Variants of a minibinder against an archaeal thioredoxin

Target, thioredoxin from Archaea: MEDIVTVEDWDSAMGLDSVLILVSRTTCVRCGTVEDELADSGDAVEGTEVRRLMLDDPTGFPLRVELRWLVHEVDVLPYWALYAGSERVGSVRGGLDAARRMLAESNG

Starting binder: MSRYYRLLARLFQEREREFLRLYALAAQIGDEEVQWQILKIEQYYIEEIQRILETAEENGDSPAVVRAKIEAAYRYAFAQLRRARRRHRRRQ

Here is the predicted structure of the unmutated complex.
């Protein structure tokens, strides 16, 4: 599963037709469980690629300043944001099942 | 991304060792309340920088002005994190 650290990583992810951004942290046990489940499933959710954004990676600090929704919306981890191209389509808090439900609702 | 992203990244590189030390401190603290306080200080600091950059775009602030404001925000945030660390050690 690829990490998003820099603006270049972000721009690359925004070039995908659809992508799930998993907001995570190394001290988050539930995040680790989700990441393990993703690894067993080929690092995708129902065919949608996942990119991980680590809140405690110090090298990603400048990008985290630019993504205003991180500080205003992310209050519980794991947190998911769904993007279609450069457009934010939806978000949800929770595990892999929550991400699946969000995808189903966005496609339906 | 803002037109100040390269400036922000450069300023972060100049302070990288301090950022790494603060993140390592947060990871070493086993007290959930202290970890929560450190997260709140970080969020406040990010919000301050966002405000500084937003104002700078509106006003056309020079890079030197933006740098000075961001460095003041860094100094405040680092002081708060060091204070939180001292408080945690006293409780040990």
């Amino acid at each position: 599963m690829e990490d998003i650290v820099t603006v270049e990583d972000w721009d690359s992810a925004m070039g995908l037709d659809s992508v799930l951004i998993l907001v995570s942290r190394t001290t988050c046990v539930r995040c680790g469980t989700v990441e393990d489940e993703l690894a067993d499933s080929g690092d995708a959710v129902e065919g949608t690629e996942v990119r991980r954004l680590m809140l405690d990676d110090p090298t990603g600090f400048p990008l985290r300043v630019e993504l205003r929704w991180l500080v205003h919306e992310v209050d519980v981890l794991p947190y998911w944001a769904l993007y279609a191209g450069s457009e934010r389509v939806g978000s949800v808090r929770g595990g892999l099942d929550a991400a699946r439900r969000m995808l189903a609702e966005s496609n339906g | 991304m803002s037109r100040y992203y390269r400036l922000l990244a450069r300023l972060f590189q100049e302070r990288e060792r301090e950022f790494l030390r603060l993140y390592a401190l947060a990871a070493q603290i086993g007290d959930e309340e202290v970890q929560w306080q450190i997260l709140k200080i970080e969020q406040y600091y990010i919000e301050e920088i966002q405000r500084i950059l937003e104002t700078a775009e509106e006003n056309g602030d020079s890079p030197a002005v933006v740098r000075a404001k961001i460095e003041a925000a860094y100094r405040y945030a680092f002081a708060q994190l060091r204070r939180a660390r001292r408080r945690h050690r006293r409780r040990q």

All structures and binding outcomes here were predicted by computation, and none was measured.

The first variant, E16L+Q35S+L81K, improved predicted binding. On the binder's second helix, Q35 had made no lasting contact, whereas S35 hydrogen-bonded to target R25. L16, on the first helix, lost the glutamate's marginal contact with target T59, and position 81 on the third helix stayed clear of the target. The new hydrogen bond may have helped, but no change was tested alone. All three entered the working design.

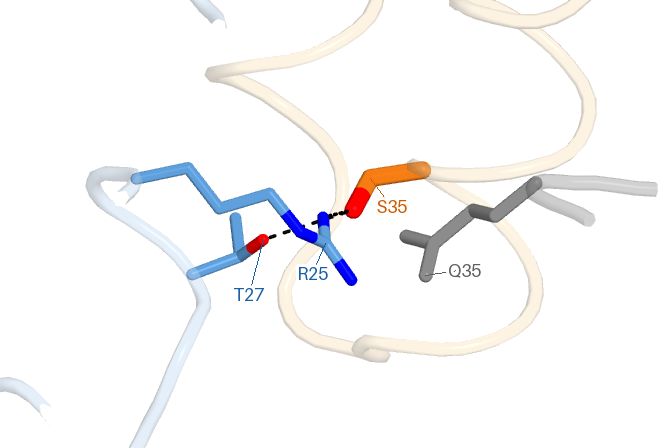
Q35S near target R25 and T27, with the old side chain gray, the new one orange and target residues blue. Here and below, any dashes link polar atoms that lie close in one sampled model; some don't hold up in repeat predictions, and the text doesn't count them.

F12M+I49P+Q50H sharply reduced predicted binding, and the binder could no longer be placed reliably. F12 had rested against target P58 and F61, and I49 against target F61 and V65. Q50 had hydrogen-bonded to the backbone of target V65 and lain against target R68. A proline within the second helix could have distorted it, although any of the changes might have contributed.

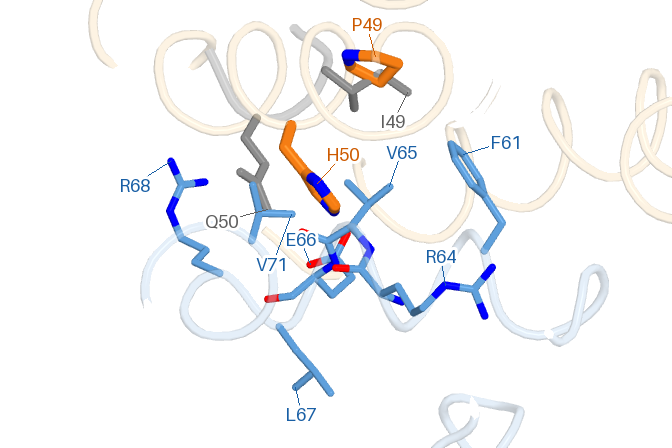
Q50H and I49P laid onto the earlier pose, with target F61, V65 and R68 among the residues drawn.

With F12H+Y76R, the modelled interface deteriorated and the binding position became uncertain. Y76, on the third helix, had no regular target contact, so the more direct suspect was the polar histidine replacing a phenylalanine beside target P58 and F61.

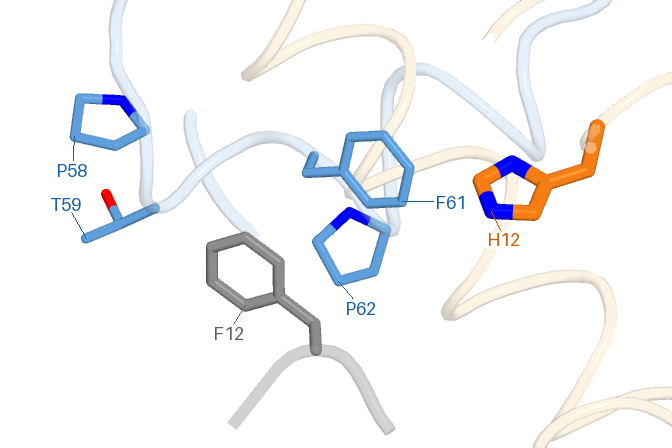
F12H laid onto the earlier pose, beside target P58, T59, F61 and P62.

F12H alone also weakened the modelled interaction and left no dependable pose. The histidine was therefore enough to cause a loss, perhaps because its smaller, polar ring suited the nonpolar surroundings poorly.

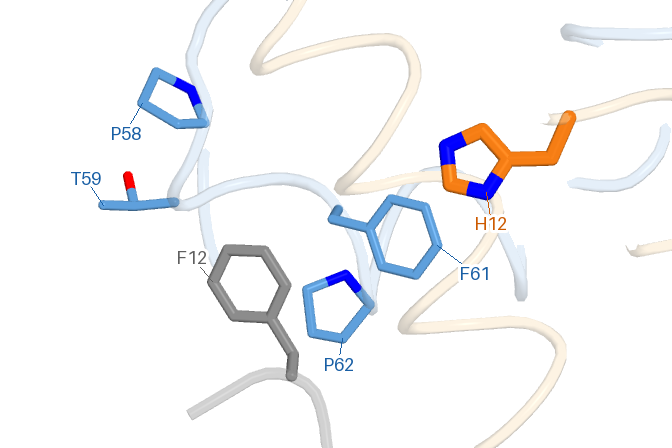
F12H on the earlier pose, with target P58, T59, F61 and P62.

M1R+Y45I left predicted binding essentially unchanged. At the binder's N-terminus, R1 kept the methionine's contact with target V7, lost the one with target E66 and formed a salt bridge with target D11. I45 lay against target F61 as the tyrosine had, suggesting that either side chain could cover that spot. Neither change was kept.

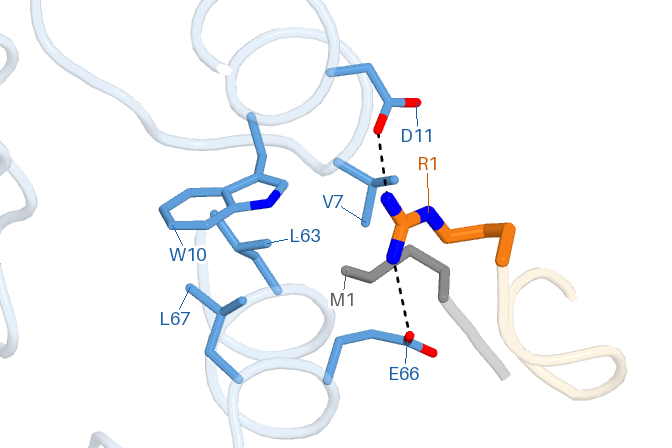
M1R among target V7, W10, D11, L63, E66 and L67.

A9L+Y23S, both on the first helix, strengthened the modelled interaction. Y23 had touched target D56 and P58 and hydrogen-bonded to target R64, while the much smaller S23 only grazed P58. L9 lost the alanine's faint contact with target P62.

The binder also shifted. Its L16 and L20 settled against target F61, and its A27 reached target P58. Nearer its N-terminus, M1 left target V7, Y5 left target P62 and F12 left target P58. Removing the bulky tyrosine may have allowed this better nonpolar fit, though the two changes were not separated. Both joined the working design.

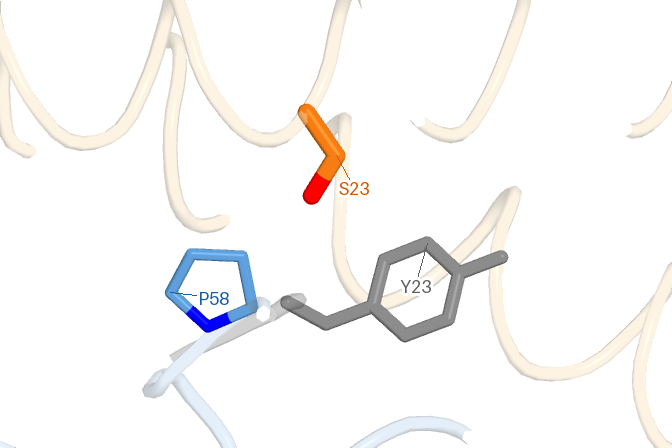
Y23S beside target P58, with the old binder laid onto the new pose.

Predicted binding fell steeply with E42D+Y74F, which gave no trustworthy pose. E42, on the second helix, had touched target F61 and formed a salt bridge with target R64. Y74, on the third, had lain against target F61 and P62. Aspartate kept the charge but may have lacked the reach, and phenylalanine kept the ring but lacked the hydroxyl. Either difference could have mattered.

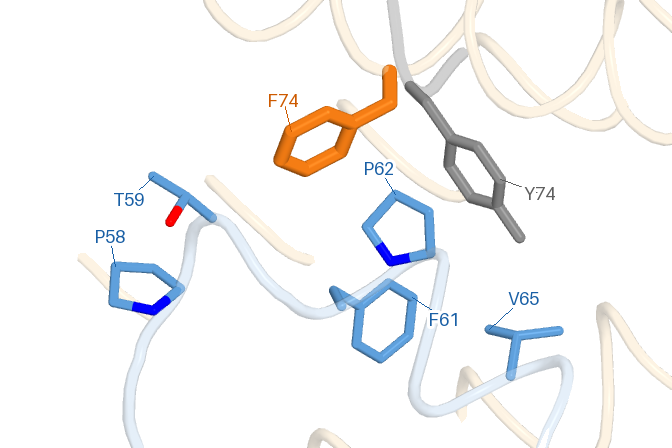
Y74F beside target P58, T59, F61, P62 and V65.

F12H, tried on the updated working design, greatly weakened the modelled interaction and again left the placement unresolved. F12 no longer made a lasting target contact, so lost contacts did not explain this. The phenylalanine may have supported the binder's own helical packing, which would also fit the earlier losses at this position.

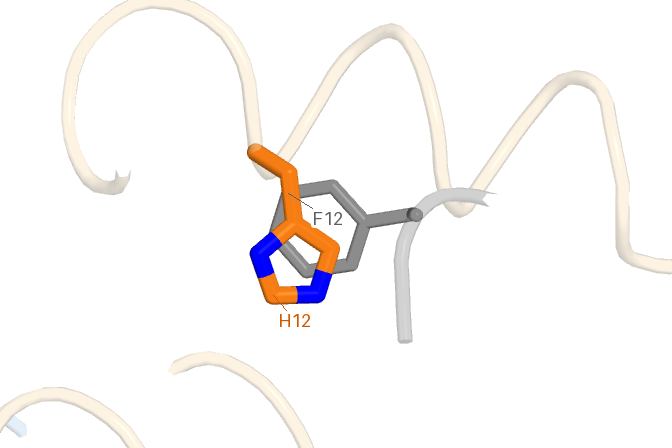
F12H laid onto the earlier pose, with no target residue close enough to be drawn.

M1R on its own reduced predicted binding by a wide margin. M1 had been clear of the target, but R1 touched target V7 and formed a salt bridge with target D11. The binder moved toward its older arrangement, with Y5, L9 and F12 meeting target V7, P62 and P58, respectively. Meanwhile binder L16 and L20 came off target F61, and binder A27 off target P58. The salt bridge apparently favored a poorer pose. That could explain why M1R+Y45I had cost nothing when the N-terminus already lay there.

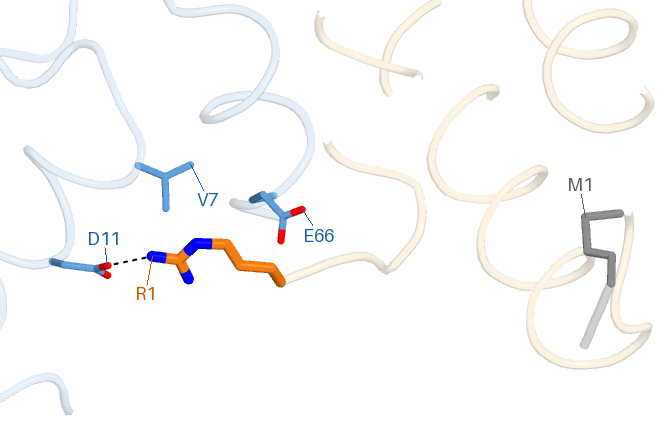
M1R near target V7, D11 and E66, with the old binder laid onto the new pose.

The modelled interface deteriorated badly with Q50I, and no reliable pose emerged. Isoleucine had no side-chain group to replace the glutamine's hydrogen bond to the backbone of target V65. It was also shorter and branched, which may have spoiled the fit against target R68.

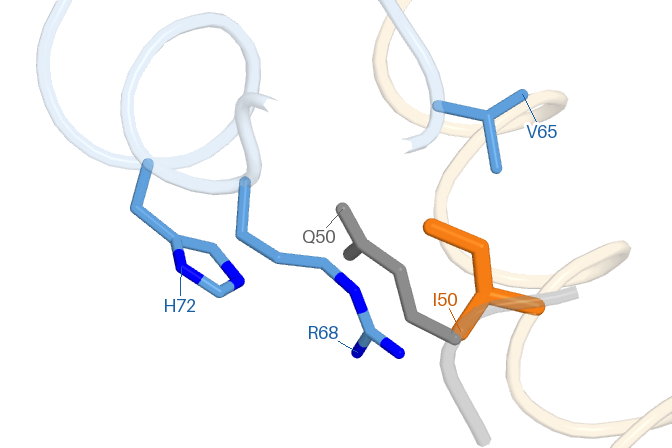
Q50I near target V65, R68 and H72.

Q50L+R85Q likewise brought a large drop in predicted binding and an uncertain placement. R85, on the third helix, had not engaged the target, making position 50 the likelier cause. Leucine was closer to glutamine in shape than isoleucine had been, but it too lacked the amide needed for the backbone hydrogen bond.

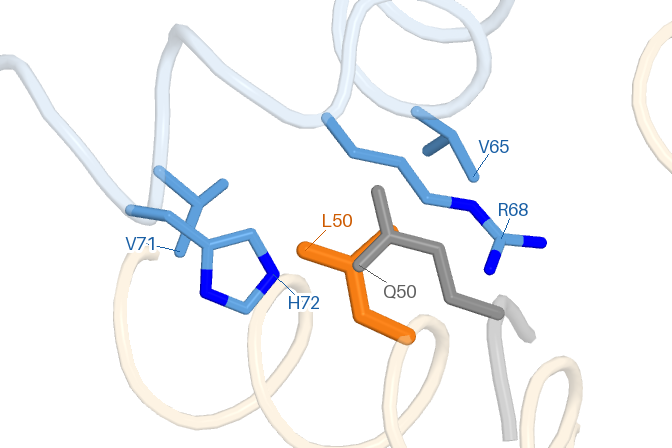
Q50L near target V65, R68, V71 and H72.

E54D made the modelled interaction much stronger. This second-helix position formed a salt bridge with target R68 both before and after the change, and binder Y45 gained contact with target F61. The shorter, less flexible aspartate may have held the helix in a snugger position, although the contacts only partly explained so large a gain. E54D was carried into the working design.

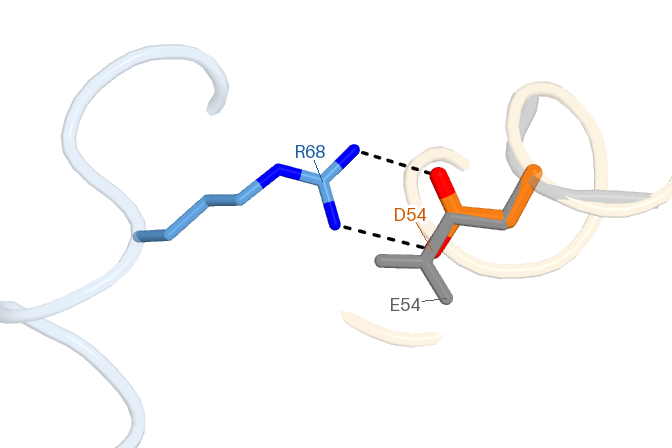
E54D beside target R68.

E42Q+E47I substantially reduced predicted binding. Neutral Q42 lost both the salt bridge with target R64 and the contact with target F61. I47 kept the glutamate's contact with target V71 and added target H72. The pose shifted, bringing binder E32 to target R25, binder R67 to target E66 and binder E71 to target P62. However, binder L20 and Y45 left target F61, and binder A27 left target P58. Together with E42D+Y74F, this suggested that position 42 needed both length and negative charge, though it was never changed alone.

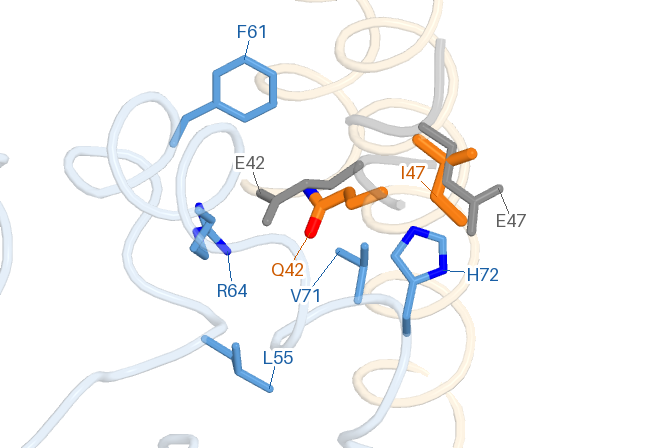
E47I and E42Q with target L55, F61, R64, V71 and H72.

M1R was tried again with D54 in place, and predicted binding was once more far weaker. R1 reached target V7 and D11, and the start of the first helix returned to the target as binder L16, L20 and A27 lost their contacts. The improvement at position 54 did not prevent this shift.

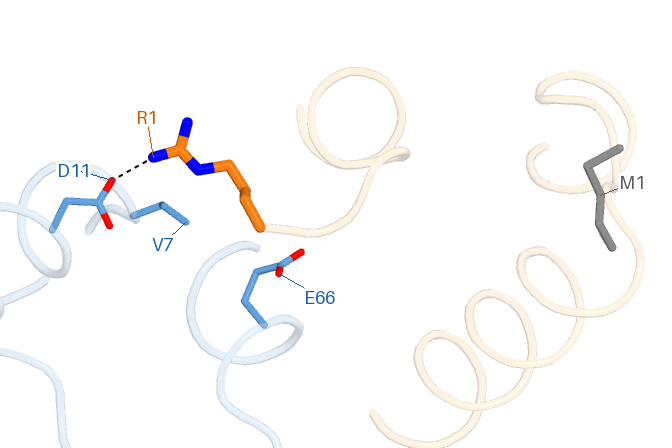
M1R with target V7, D11 and E66, showing the old binder laid onto the new pose.

Q50G caused a severe deterioration of the modelled interface and left the pose in doubt. Glycine removed the side chain that had bonded to the backbone of target V65 and touched target R68, and it may also have loosened the helix. Every variant replacing Q50 had fared much worse, consistent with a need for an amide at just that reach.

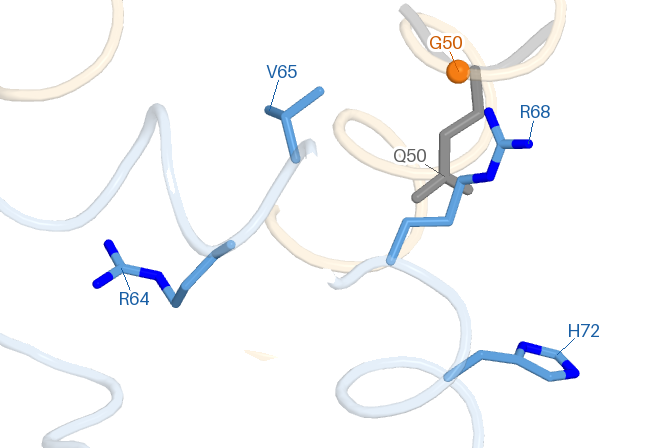
Q50G near target R64, V65, R68 and H72.

Y5F+R75E+R87E lowered predicted binding considerably. Y5 had been clear of the target, whereas F5 nestled against target V7, P62 and E66. Binder positions 75 and 87 made no lasting target contact with either charge. In the shifted pose, binder M1 and S2 rejoined the target, while binder L16 and L20 lost target F61 and binder A27 lost target P58. The more hydrophobic F5 may have favored this arrangement much as R1 had, but an effect of the charge reversals could not be excluded.

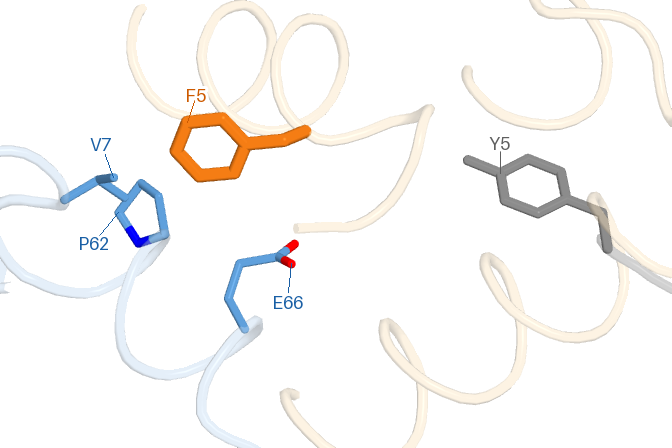
Y5F near target V7, P62 and E66, with the old binder laid onto the new pose.

The best design overall carried A9L+E16L+Y23S+Q35S+E54D+L81K. Its predicted binding was far better than that of the starting binder, and its interface was modelled with confidence.

Final binder: MSRYYRLLLRLFQERLREFLRLSALAAQIGDEEVSWQILKIEQYYIEEIQRILDTAEENGDSPAVVRAKIEAAYRYAFAQKRRARRRHRRRQ

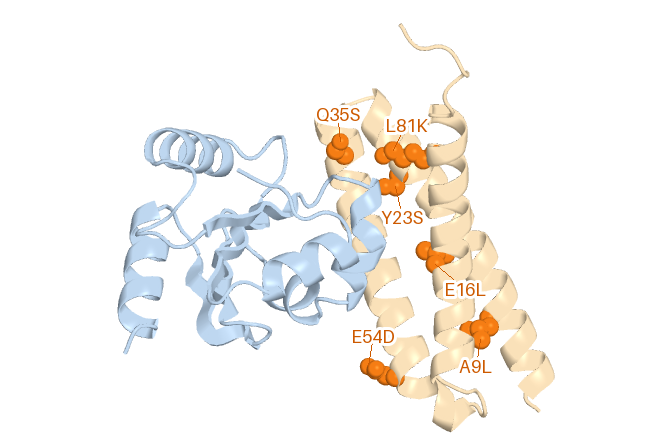
The whole final complex, with the target pale blue, the binder pale orange and side chains that differ from the start as orange spheres.

The predictions favored a binder that surrounded target F61 with hydrophobic and aromatic side chains, supplied here by L16, F19, L20, Y45, I46, I49 and Y74. Binder I46 and I49 also covered target V65, binder Y74 and F78 covered target P62, and the small binder A27 met target P58. Around this patch, the favored polar residues were glutamate at 42 for target R64, glutamine at 50 for the backbone of target V65, and aspartate rather than glutamate at 54 for target R68. A small residue at binder position 23, introduced together with L9, accompanied the better pose.

The predictions argued against replacing binder Q50, putting histidine in place of binder F12 and, less conclusively, shortening or neutralizing binder E42 or placing proline in the second helix. They also disfavored drawing the binder's N-terminus toward target V7 and D11 when that cost the first helix its hold on target F61 and P58.